User: The target is an AraC family transcriptional regulator from Pseudomonadota.

Target sequence: MSDTAAWIDLHDDDTGPLVVGRAGTQVNHDTAPHSHRRGQLIGCRRGVLSVGADTGHWVIPARHAIWLPPGRPHSSRMHGPFTGWSLYVAGPACQSLPDSPCTVAVSPLLWEAALRCAERANALPDPVQDRLAGVILDELRSMVPRPLGLPMPSDARLLRIARGLLADPARRQSLQAWAGWAALSPRTLSRRFVAETSLSFTAWTQRVRLLRSLEWLADGQSVTQVALDLGYDSVSAFIALFKRELGRTPAAYFGRQAPADRRMPSKLT

Starting nanobody, numbered sequentially along the chain: QVQLVESGGGLVQVGGSLRLSCVVSGSTGRIDAIGWYRQAPGKRREMVADIILGDDLMYAGSVKGRFTISRDNAKKTSYLQMNNVKPEDTGVYYCRLNSRGIYWGQGTQVTVSS

In silico complex, binder last:
Amino acid sequence: MSDTAAWIDLHDDDTGPLVVGRAGTQVNHDTAPHSHRRGQLIGCRRGVLSVGADTGHWVIPARHAIWLPPGRPHSSRMHGPFTGWSLYVAGPACQSLPDSPCTVAVSPLLWEAALRCAERANALPDPVQDRLAGVILDELRSMVPRPLGLPMPSDARLLRIARGLLADPARRQSLQAWAGWAALSPRTLSRRFVAETSLSFTAWTQRVRLLRSLEWLADGQSVTQVALDLGYDSVSAFIALFKRELGRTPAAYFGRQAPADRRMPSKLT
Amino acid sequence: QVQLVESGGGLVQVGGSLRLSCVVSGSTGRIDAIGWYRQAPGKRREMVADIILGDDLMYAGSVKGRFTISRDNAKKTSYLQMNNVKPEDTGVYYCRLNSRGIYWGQGTQVTVSS
């Protein structure tokens, strides 16, 4: 029996505690596009989280978190059994934090403070919760963004191409074919894609395949199947690219995730 | 378990019409894409038509204006309406689903005769 409990926003009210949270495990859960008044930090222990917004797509593997500023519309998708935590930061406390979404590595200090905050937020005295929030906020202010995002173009024709590639990254189509499909010249596609995303079309395409591989590996697909389905020339080429970009082979990357939660009994509510 | 079952293939005369159906069963979650691919003898499997993120349509250039993809969410079914078929449309047609991975149907043969 799968655990399908949803991650639930604790509060959309700026008059409560500075930071509130929940921790637990969810399986194959998606959230529809939504927004809330609190900023949100979502940390991953096990599995992979994908977050989508108008401006980008982010993939959050183990030992990372995504910062989502207040009021930003976003959706999410969990790959594999996802274990982690979600923190909601009151709007006034967000003023010194980044004003756009970003993926960050989670320090051991931030990780443990976030877990404590998430376990018993309403059961702790207010001064204890305030000190935890202070530590969390200090860590958030000093975090360095990681390049685990995929910038999305804003032009409707470019966005149409980007959505097509995100839906099926394995497509073997030339830049000319993509341009024709979206009623653009090849030169306009190439030039405008760089201008809007800071990535060449080729580099952008390679990144979407890499990010998709994280998702599908977390969903339990084999390295061989992922390489074939994403259209890499060989399994060896995929492994080499993955290691170059992420620092480890796919097997090492997913074998080194945070220790299993020992089938934690708690559910996110 | 996600399963895709195609039907509606068969023999069709040049210039004729045929409608393929793909019934999706099992729990899929959010669907990133659902569509139709085909494989002619001695050729690679190629995309024919696709529905992306619920509402955007993509067609291979060779079938645009002749084929129409649609779906019925209540019946969990995708359709490929093939009109004005040509001999080069002959092949095995596969339903393909992308939702947390790629799933294929068994394929249905379409043969265009003169």
């Amino acid at each position: 029996m799968s655990d399908t409990a949803a991650w639930i926003d604790l509060h959309d009210d700026d008059t409560g505690p500075l930071v509130v949270g929940r921790a637990g495990t969810q399986v194959n859960h998606d959230t529809a596009p939504h927004s809330h008044r609190r900023g949100q930090l979502i940390g991953c222990r096990r599995g992979v989280l994908s977050v989508g917004a108008d401006t980008g797509h982010w993939v959050i593997p183990a030992r990372h978190a995504i910062w989502l500023p207040p009021g930003r519309p976003h959706s999410s998708r969990m790959h594999g059994p996802f274990t982690g935590w979600s923190l909601y930061v009151a709007g006034p406390a967000c003023q010194s934090l980044p004003d756009s979404p970003c993926t960050v590595a989670v320090s051991p200090l931030l990780w443990e403070a976030a877990l404590r905050c998430a376990e018993r937020a309403n059961a702790l005295p207010d001064p204890v919760q305030d000190r935890l929030a202070g530590v969390i906020l200090d860590e958030l202010r000093s975090m360095v963004p990681r390049p685990l995002g995929l910038p999305m173009p804003s032009d409707a024709r470019l966005l149409r191409i980007a959505r097509g590639l995100l839906a099926d990254p394995a497509r073997r189509q030339s830049l000319q074919a993509w341009a024709g499909w979206a009623a653009l010249s090849p030169r306009t596609l190439s030039r405008r894609f760089v201008a809007e995303t800071s990535l060449s079309f080729t580099a952008w395409t390679q990144r979407v395949r890499l990010l998709r591989s994280l998702e599908w590996l977390a969903d339990g697909q084999s390295v061989t199947q992922v390489a074939l389905d994403l259209g890499y020339d060989s399994v060896s080429a995929f492994i080499a690219l993955f290691k170059r970009e992420l620092g480890r082979t796919p097997a090492a990357y997913f074998g080194r995730q945070a220790p299993a939660d020992r089938r934690m009994p708690s559910k996110l509510t | 378990q996600v399963q895709l079952v195609e039907s509606g293939g068969g023999l069709v005369q040049v210039g004729g019409s045929l409608r393929l159906s793909c019934v999706v069963s099992g729990s899929t979650g959010r669907i990133d894409a659902i569509g139709w691919y085909r494989q002619a003898p001695g050729k690679r499997r190629e995309m024919v038509a696709d529905i992306i993120l619920g509402d955007d349509l993509m067609y291979a250039g060779s079938v645009k204006g002749r084929f129409t993809i649609s779906r019925d969410n209540a019946k969990k079914t995708s359709y490929l309406q093939m009109n004005n078929v040509k001999p080069e449309d002959t092949g095995v047609y596969y339903c393909r689903l992308n939702s947390r991975g790629i799933y294929w149907g068994q394929g249905t043969q379409v043969t265009v005769s003169s």

Model: All structures and outcomes here are computed, not measured, so real binding may differ.

User: What happens if the nanobody's Leu57 goes to Tyr, Arg96 to His and Ser99 to Asp?

Model: Predicted binding is much weaker, with no reliable pose. Leu57 and Ser99 only graze the target, but Arg96, in CDR3, forms a salt bridge with target Asp168. Histidine is shorter and mostly neutral, so it probably loses that pairing, though any of these mutations could contribute.

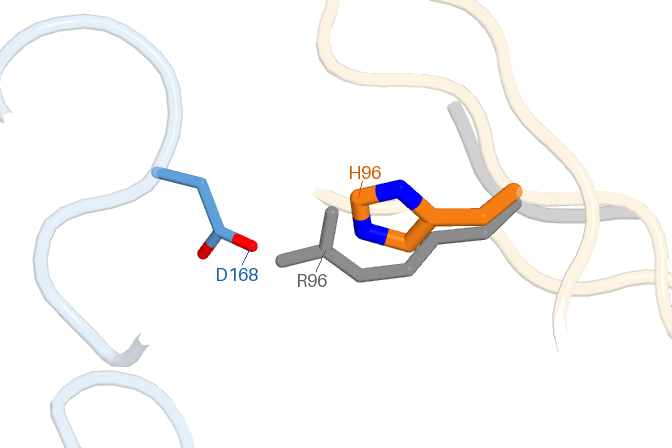
Arg96 to His near target Asp168, overlaid on the earlier pose, with the old side chain gray, the new one orange and target residues blue. Throughout, dashed lines are the polar contacts of just the one model drawn; a bond that most other predictions lack is treated as absent in the text.

User: From the start again, what about Thr28 to Val, Leu53 to Phe and Met58 to Asn?

Model: This ranks higher and becomes the best design so far. In CDR2, Leu53 rests against target Arg163, while the broader Phe also covers Leu166 and Ala167 on that helix. Position 58 trades packing against target Arg171, Trp178 and Trp181 for a hydrogen bond to Arg160. Position 28 makes no lasting contact either way. The added nonpolar coverage may help, but the mutations share the credit.

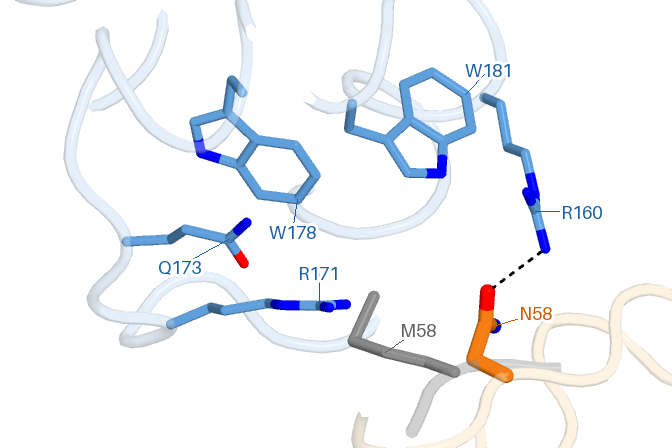
Met58 to Asn, with target Arg160, Arg171, Trp178 and Trp181.

User: Building on that, what about Asp56 to Ala, Leu57 to Tyr and Gly101 to Ala?

Model: The design ranks far lower, and the model cannot place it confidently. Alanine cannot keep Asp56's salt bridge with target Arg160. Leu57 and Gly101 hardly meet the target, though larger residues might disturb their loops. The cause remains unresolved.

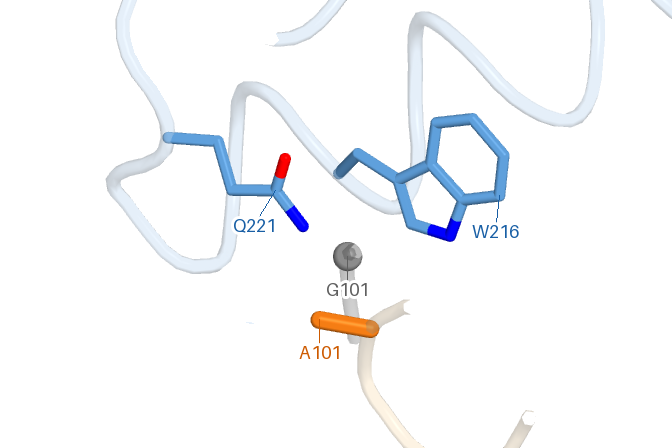
Gly101 to Ala, with target Trp216 and Gln221.

User: And Arg100 to Leu alone?

Model: It is predicted to bind much more weakly, without a dependable pose. In CDR3, Arg100 forms salt bridges with target Asp30 and Asp219 and hydrogen bonds to the backbone of Met78. Leucine offers neither charge nor side-chain hydrogen bonds, which probably explains the loss.

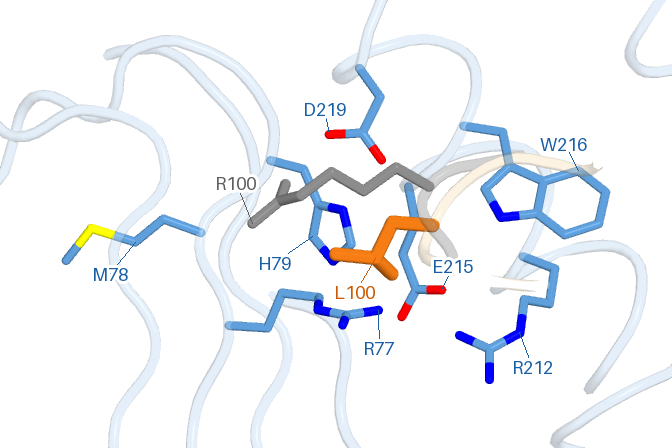
Arg100 to Leu, overlaid on the earlier pose, with target Arg77, Met78 and Asp219.

User: How do Phe53 to Leu, Asn58 to Glu and Asn98 to Phe fare?

Model: They rank far lower, and no trustworthy pose emerges. The mutations remove Phe53's broad packing, alter the partner of target Arg160, and take away Asn98's hydrogen bond to the backbone of target Ala167. The ring at 98 may be too bulky, but its effect is not isolated.

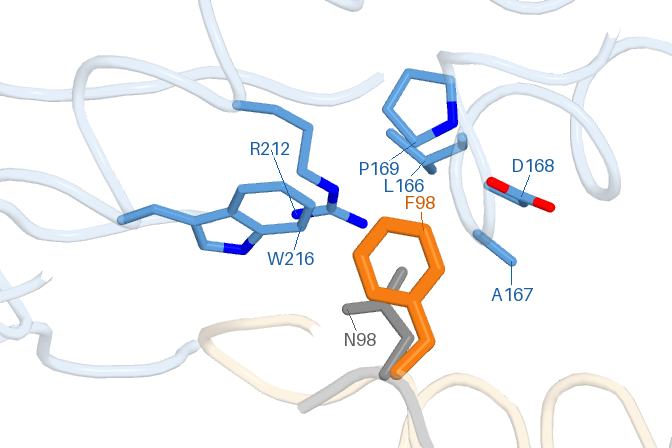
Asn98 to Phe, overlaid on the earlier pose, with target Ala167, Asp168 and Trp216.

User: What does Asn98 to Val do by itself?

Model: Predicted binding is stronger, making this the best design so far. Valine gives up the hydrogen bond to target Ala167 and nestles against Asp168 and Trp216. The nanobody's Ser99 gains a backbone hydrogen bond to Trp216, although its Arg100 loses contact with target Asp30 and Arg77. A compact nonpolar side chain seems to suit this spot beside the tryptophan.

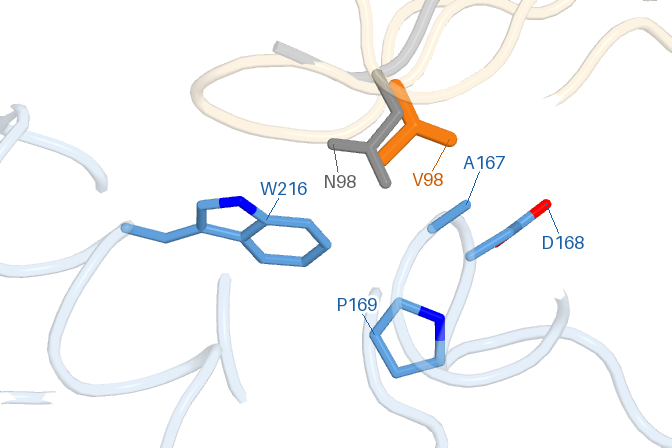
Asn98 to Val, with target Ala167, Asp168 and Trp216.

User: Keeping Val98, what about Asn58 to Arg, Arg96 to Tyr and Arg100 to Thr?

Model: Predicted binding is far weaker, and the placement is uncertain. Tyrosine cannot replace Arg96's salt bridge with target Asp168, and threonine lacks Arg100's reach along Asp219. Arg58 also puts a positive charge where Asn bonded to target Arg160. Each is a plausible cost.

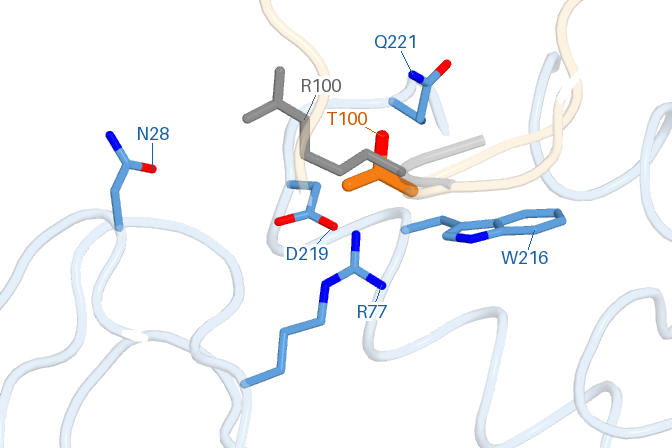
Arg100 to Thr, overlaid on the earlier pose, with target Asp219 and Gln221.

User: What about Val98 to Tyr?

Model: That ranks much lower. Valine packs against target Asp168 and Trp216, whereas tyrosine packs against and hydrogen bonds to Arg212 and Trp216. Meanwhile the nanobody's Asp32 loses its salt bridge with Arg212 and its contact with Ala167. The large ring may displace that pairing, so new contacts need not mean a better fit.

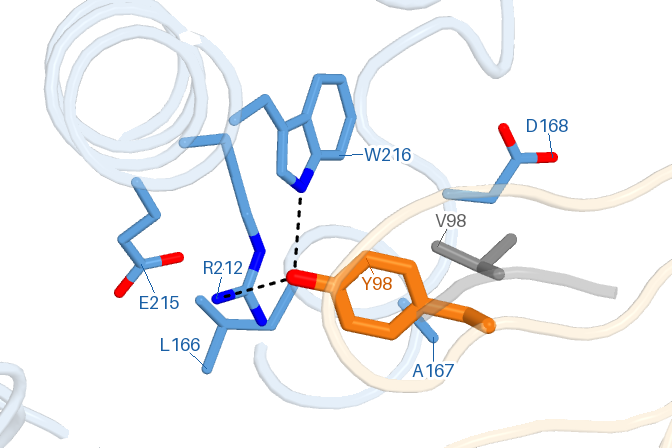
Val98 to Tyr, with target Asp168, Arg212 and Trp216.

User: And Asp32 to Ser, Ile52 to Leu and Arg100 to Ile?

Model: This design is predicted to bind far more weakly and has no convincing pose. Asp32, in CDR1, bridges target Arg77 and Arg212, which neutral serine cannot do. Leu52 reshapes the side chain touching target Ala167, and Ile100 removes the arginine beside Asp219. The lost charges are likely causes, though they cannot be separated.

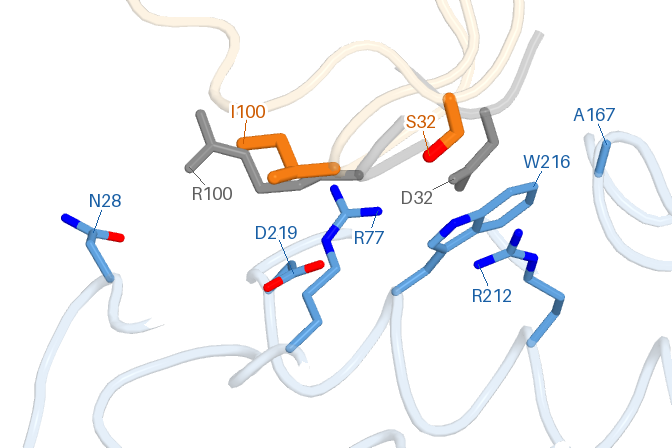
Arg100 to Ile and Asp32 to Ser, overlaid on the earlier pose, with target Arg77, Arg212 and Asp219.

User: What if only Ile52 changes, to Ser?

Model: Predicted binding is weaker. Ile52 sits against target Ala167, which the small, polar serine scarcely reaches. Its neighbor Phe53 also loses its packing on the target helix, suggesting that Ile52 helps seat the loop.

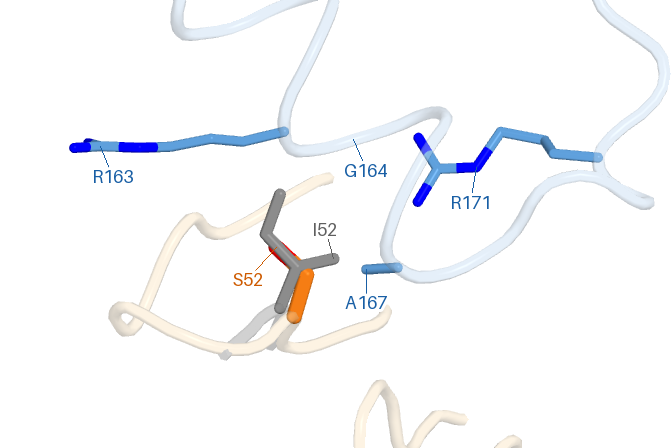
Ile52 to Ser, with target Arg163, Gly164 and Ala167.

User: How about Asp50 to Tyr?

Model: It ranks lower. Asp50, in CDR2, forms a salt bridge with target Arg171 despite lying near the similarly charged Asp168. Tyrosine merely packs against Arg171, and Phe53 again loses its helix contacts. Relieving the repulsion apparently does not repay those losses.

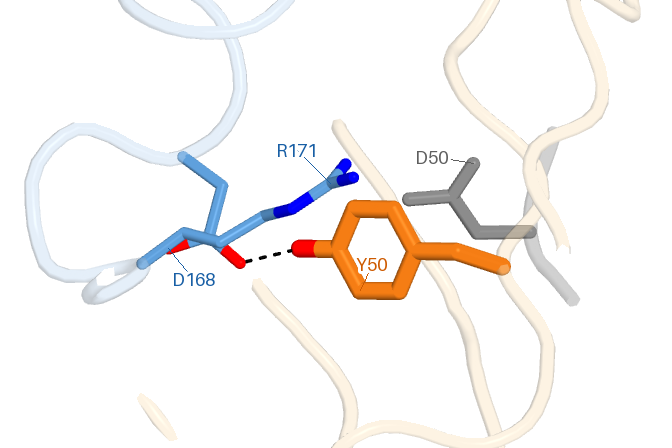
Asp50 to Tyr, with target Asp168 and Arg171.

User: What comes of Phe53 to Ala, Asp56 to Pro and Ser99 to Asn?

Model: The design is predicted to bind more weakly. Ala53 makes none of the ring's helix contacts, and Pro56 loses the salt bridge with target Arg160. Asn99 keeps Ser99's hydrogen bond to target Trp216, which uses the nanobody's backbone. That points toward the CDR2 mutations without singling one out.

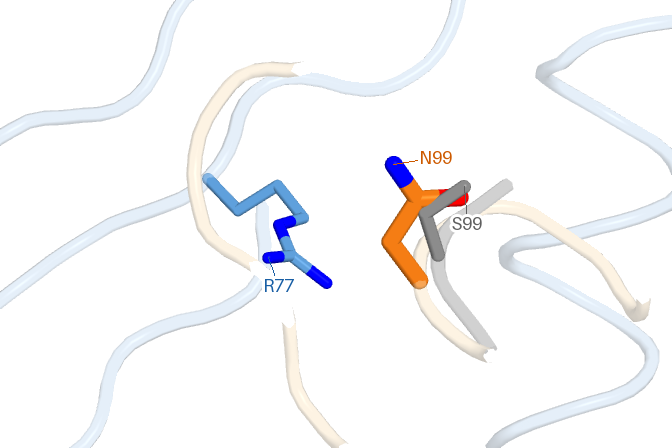
Ser99 to Asn, with target Arg77.

User: And Phe53 to Leu, Arg96 to Ser and Ile102 to Arg?

Model: Together they rank lower. Leu53 keeps target Arg163 but misses Leu166 and Ala167, and Ser96 loses the salt bridge with Asp168. Arg102 takes over that bridge while packing against target Trp216 and Asp229, as Ile did. Supplying the charge from there seems insufficient to offset the other changes.

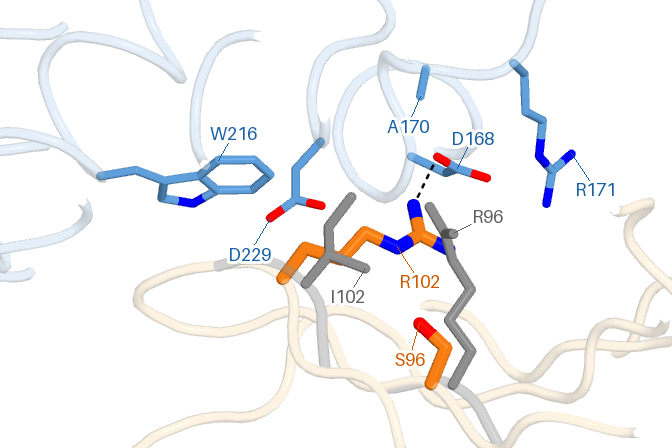
Ile102 to Arg and Arg96 to Ser, with target Asp168, Trp216 and Asp229.

User: What about Arg30 to Tyr, Val98 to Ile and Ile102 to Ala?

Model: Predicted binding is stronger, so these mutations are kept. In CDR1, Arg30 makes a backbone hydrogen bond to target Arg77. Tyrosine instead lies against Arg77 and His79 on the target's strand and hydrogen bonds to Asp219, while removing a positive charge near Arg77. Ile98 still touches target Asp168 but no longer Trp216, and Ala102 retains contact with Trp216 and Asp229. Tyr30 is a plausible source of the gain, but it is not tested alone.

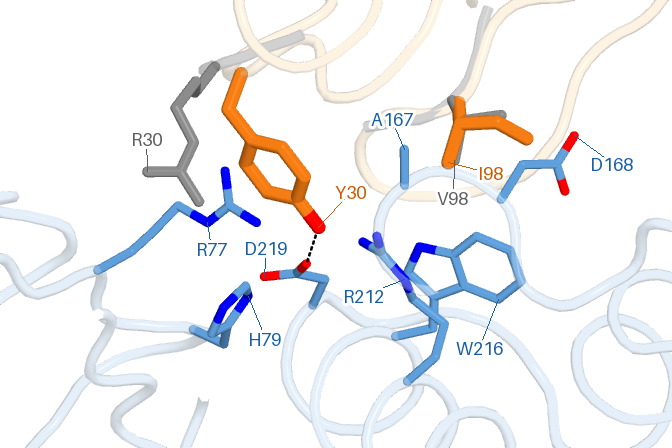
Arg30 to Tyr and Val98 to Ile, with target Arg77, His79, Asp168 and Asp219.

User: Which design is best overall?

Model: That last one, which ranks far higher than the start and has a confidently predicted interface. It carries Val28, Tyr30, Phe53, Asn58, Ile98 and Ala102.

Final sequence: QVQLVESGGGLVQVGGSLRLSCVVSGSVGYIDAIGWYRQAPGKRREMVADIIFGDDLNYAGSVKGRFTISRDNAKKTSYLQMNNVKPEDTGVYYCRLISRGAYWGQGTQVTVSS

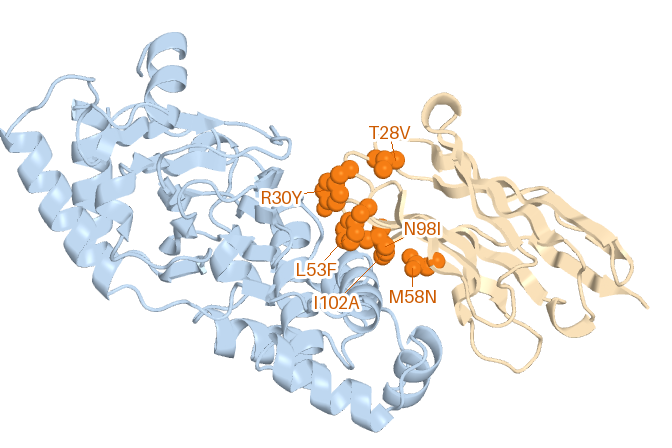
The final complex, with the target pale blue, the nanobody pale orange and side chains that differ from the start as orange spheres.

User: What does this target want from a binder?

Model: The predictions favor matched charges around well-fitted nonpolar contacts. On the nanobody, that means Asp32 facing target Arg77 and Arg212, Asp50 facing Arg171, Asp56 near Arg160 or Arg163, Arg96 facing Asp168, and Arg100 beside Asp219. Of these, only positions 50 and 100 have support from single mutations.

They also favor Ile52 and Phe53 against the target helix around Ala167, a modest aliphatic residue such as Val or Ile at 98, and probably Tyr30 against target Arg77 and His79. Alanine appears sufficient at 102. They disfavor removing the paired charges, shrinking positions 52 or 53, and putting an aromatic ring at 50 or 98.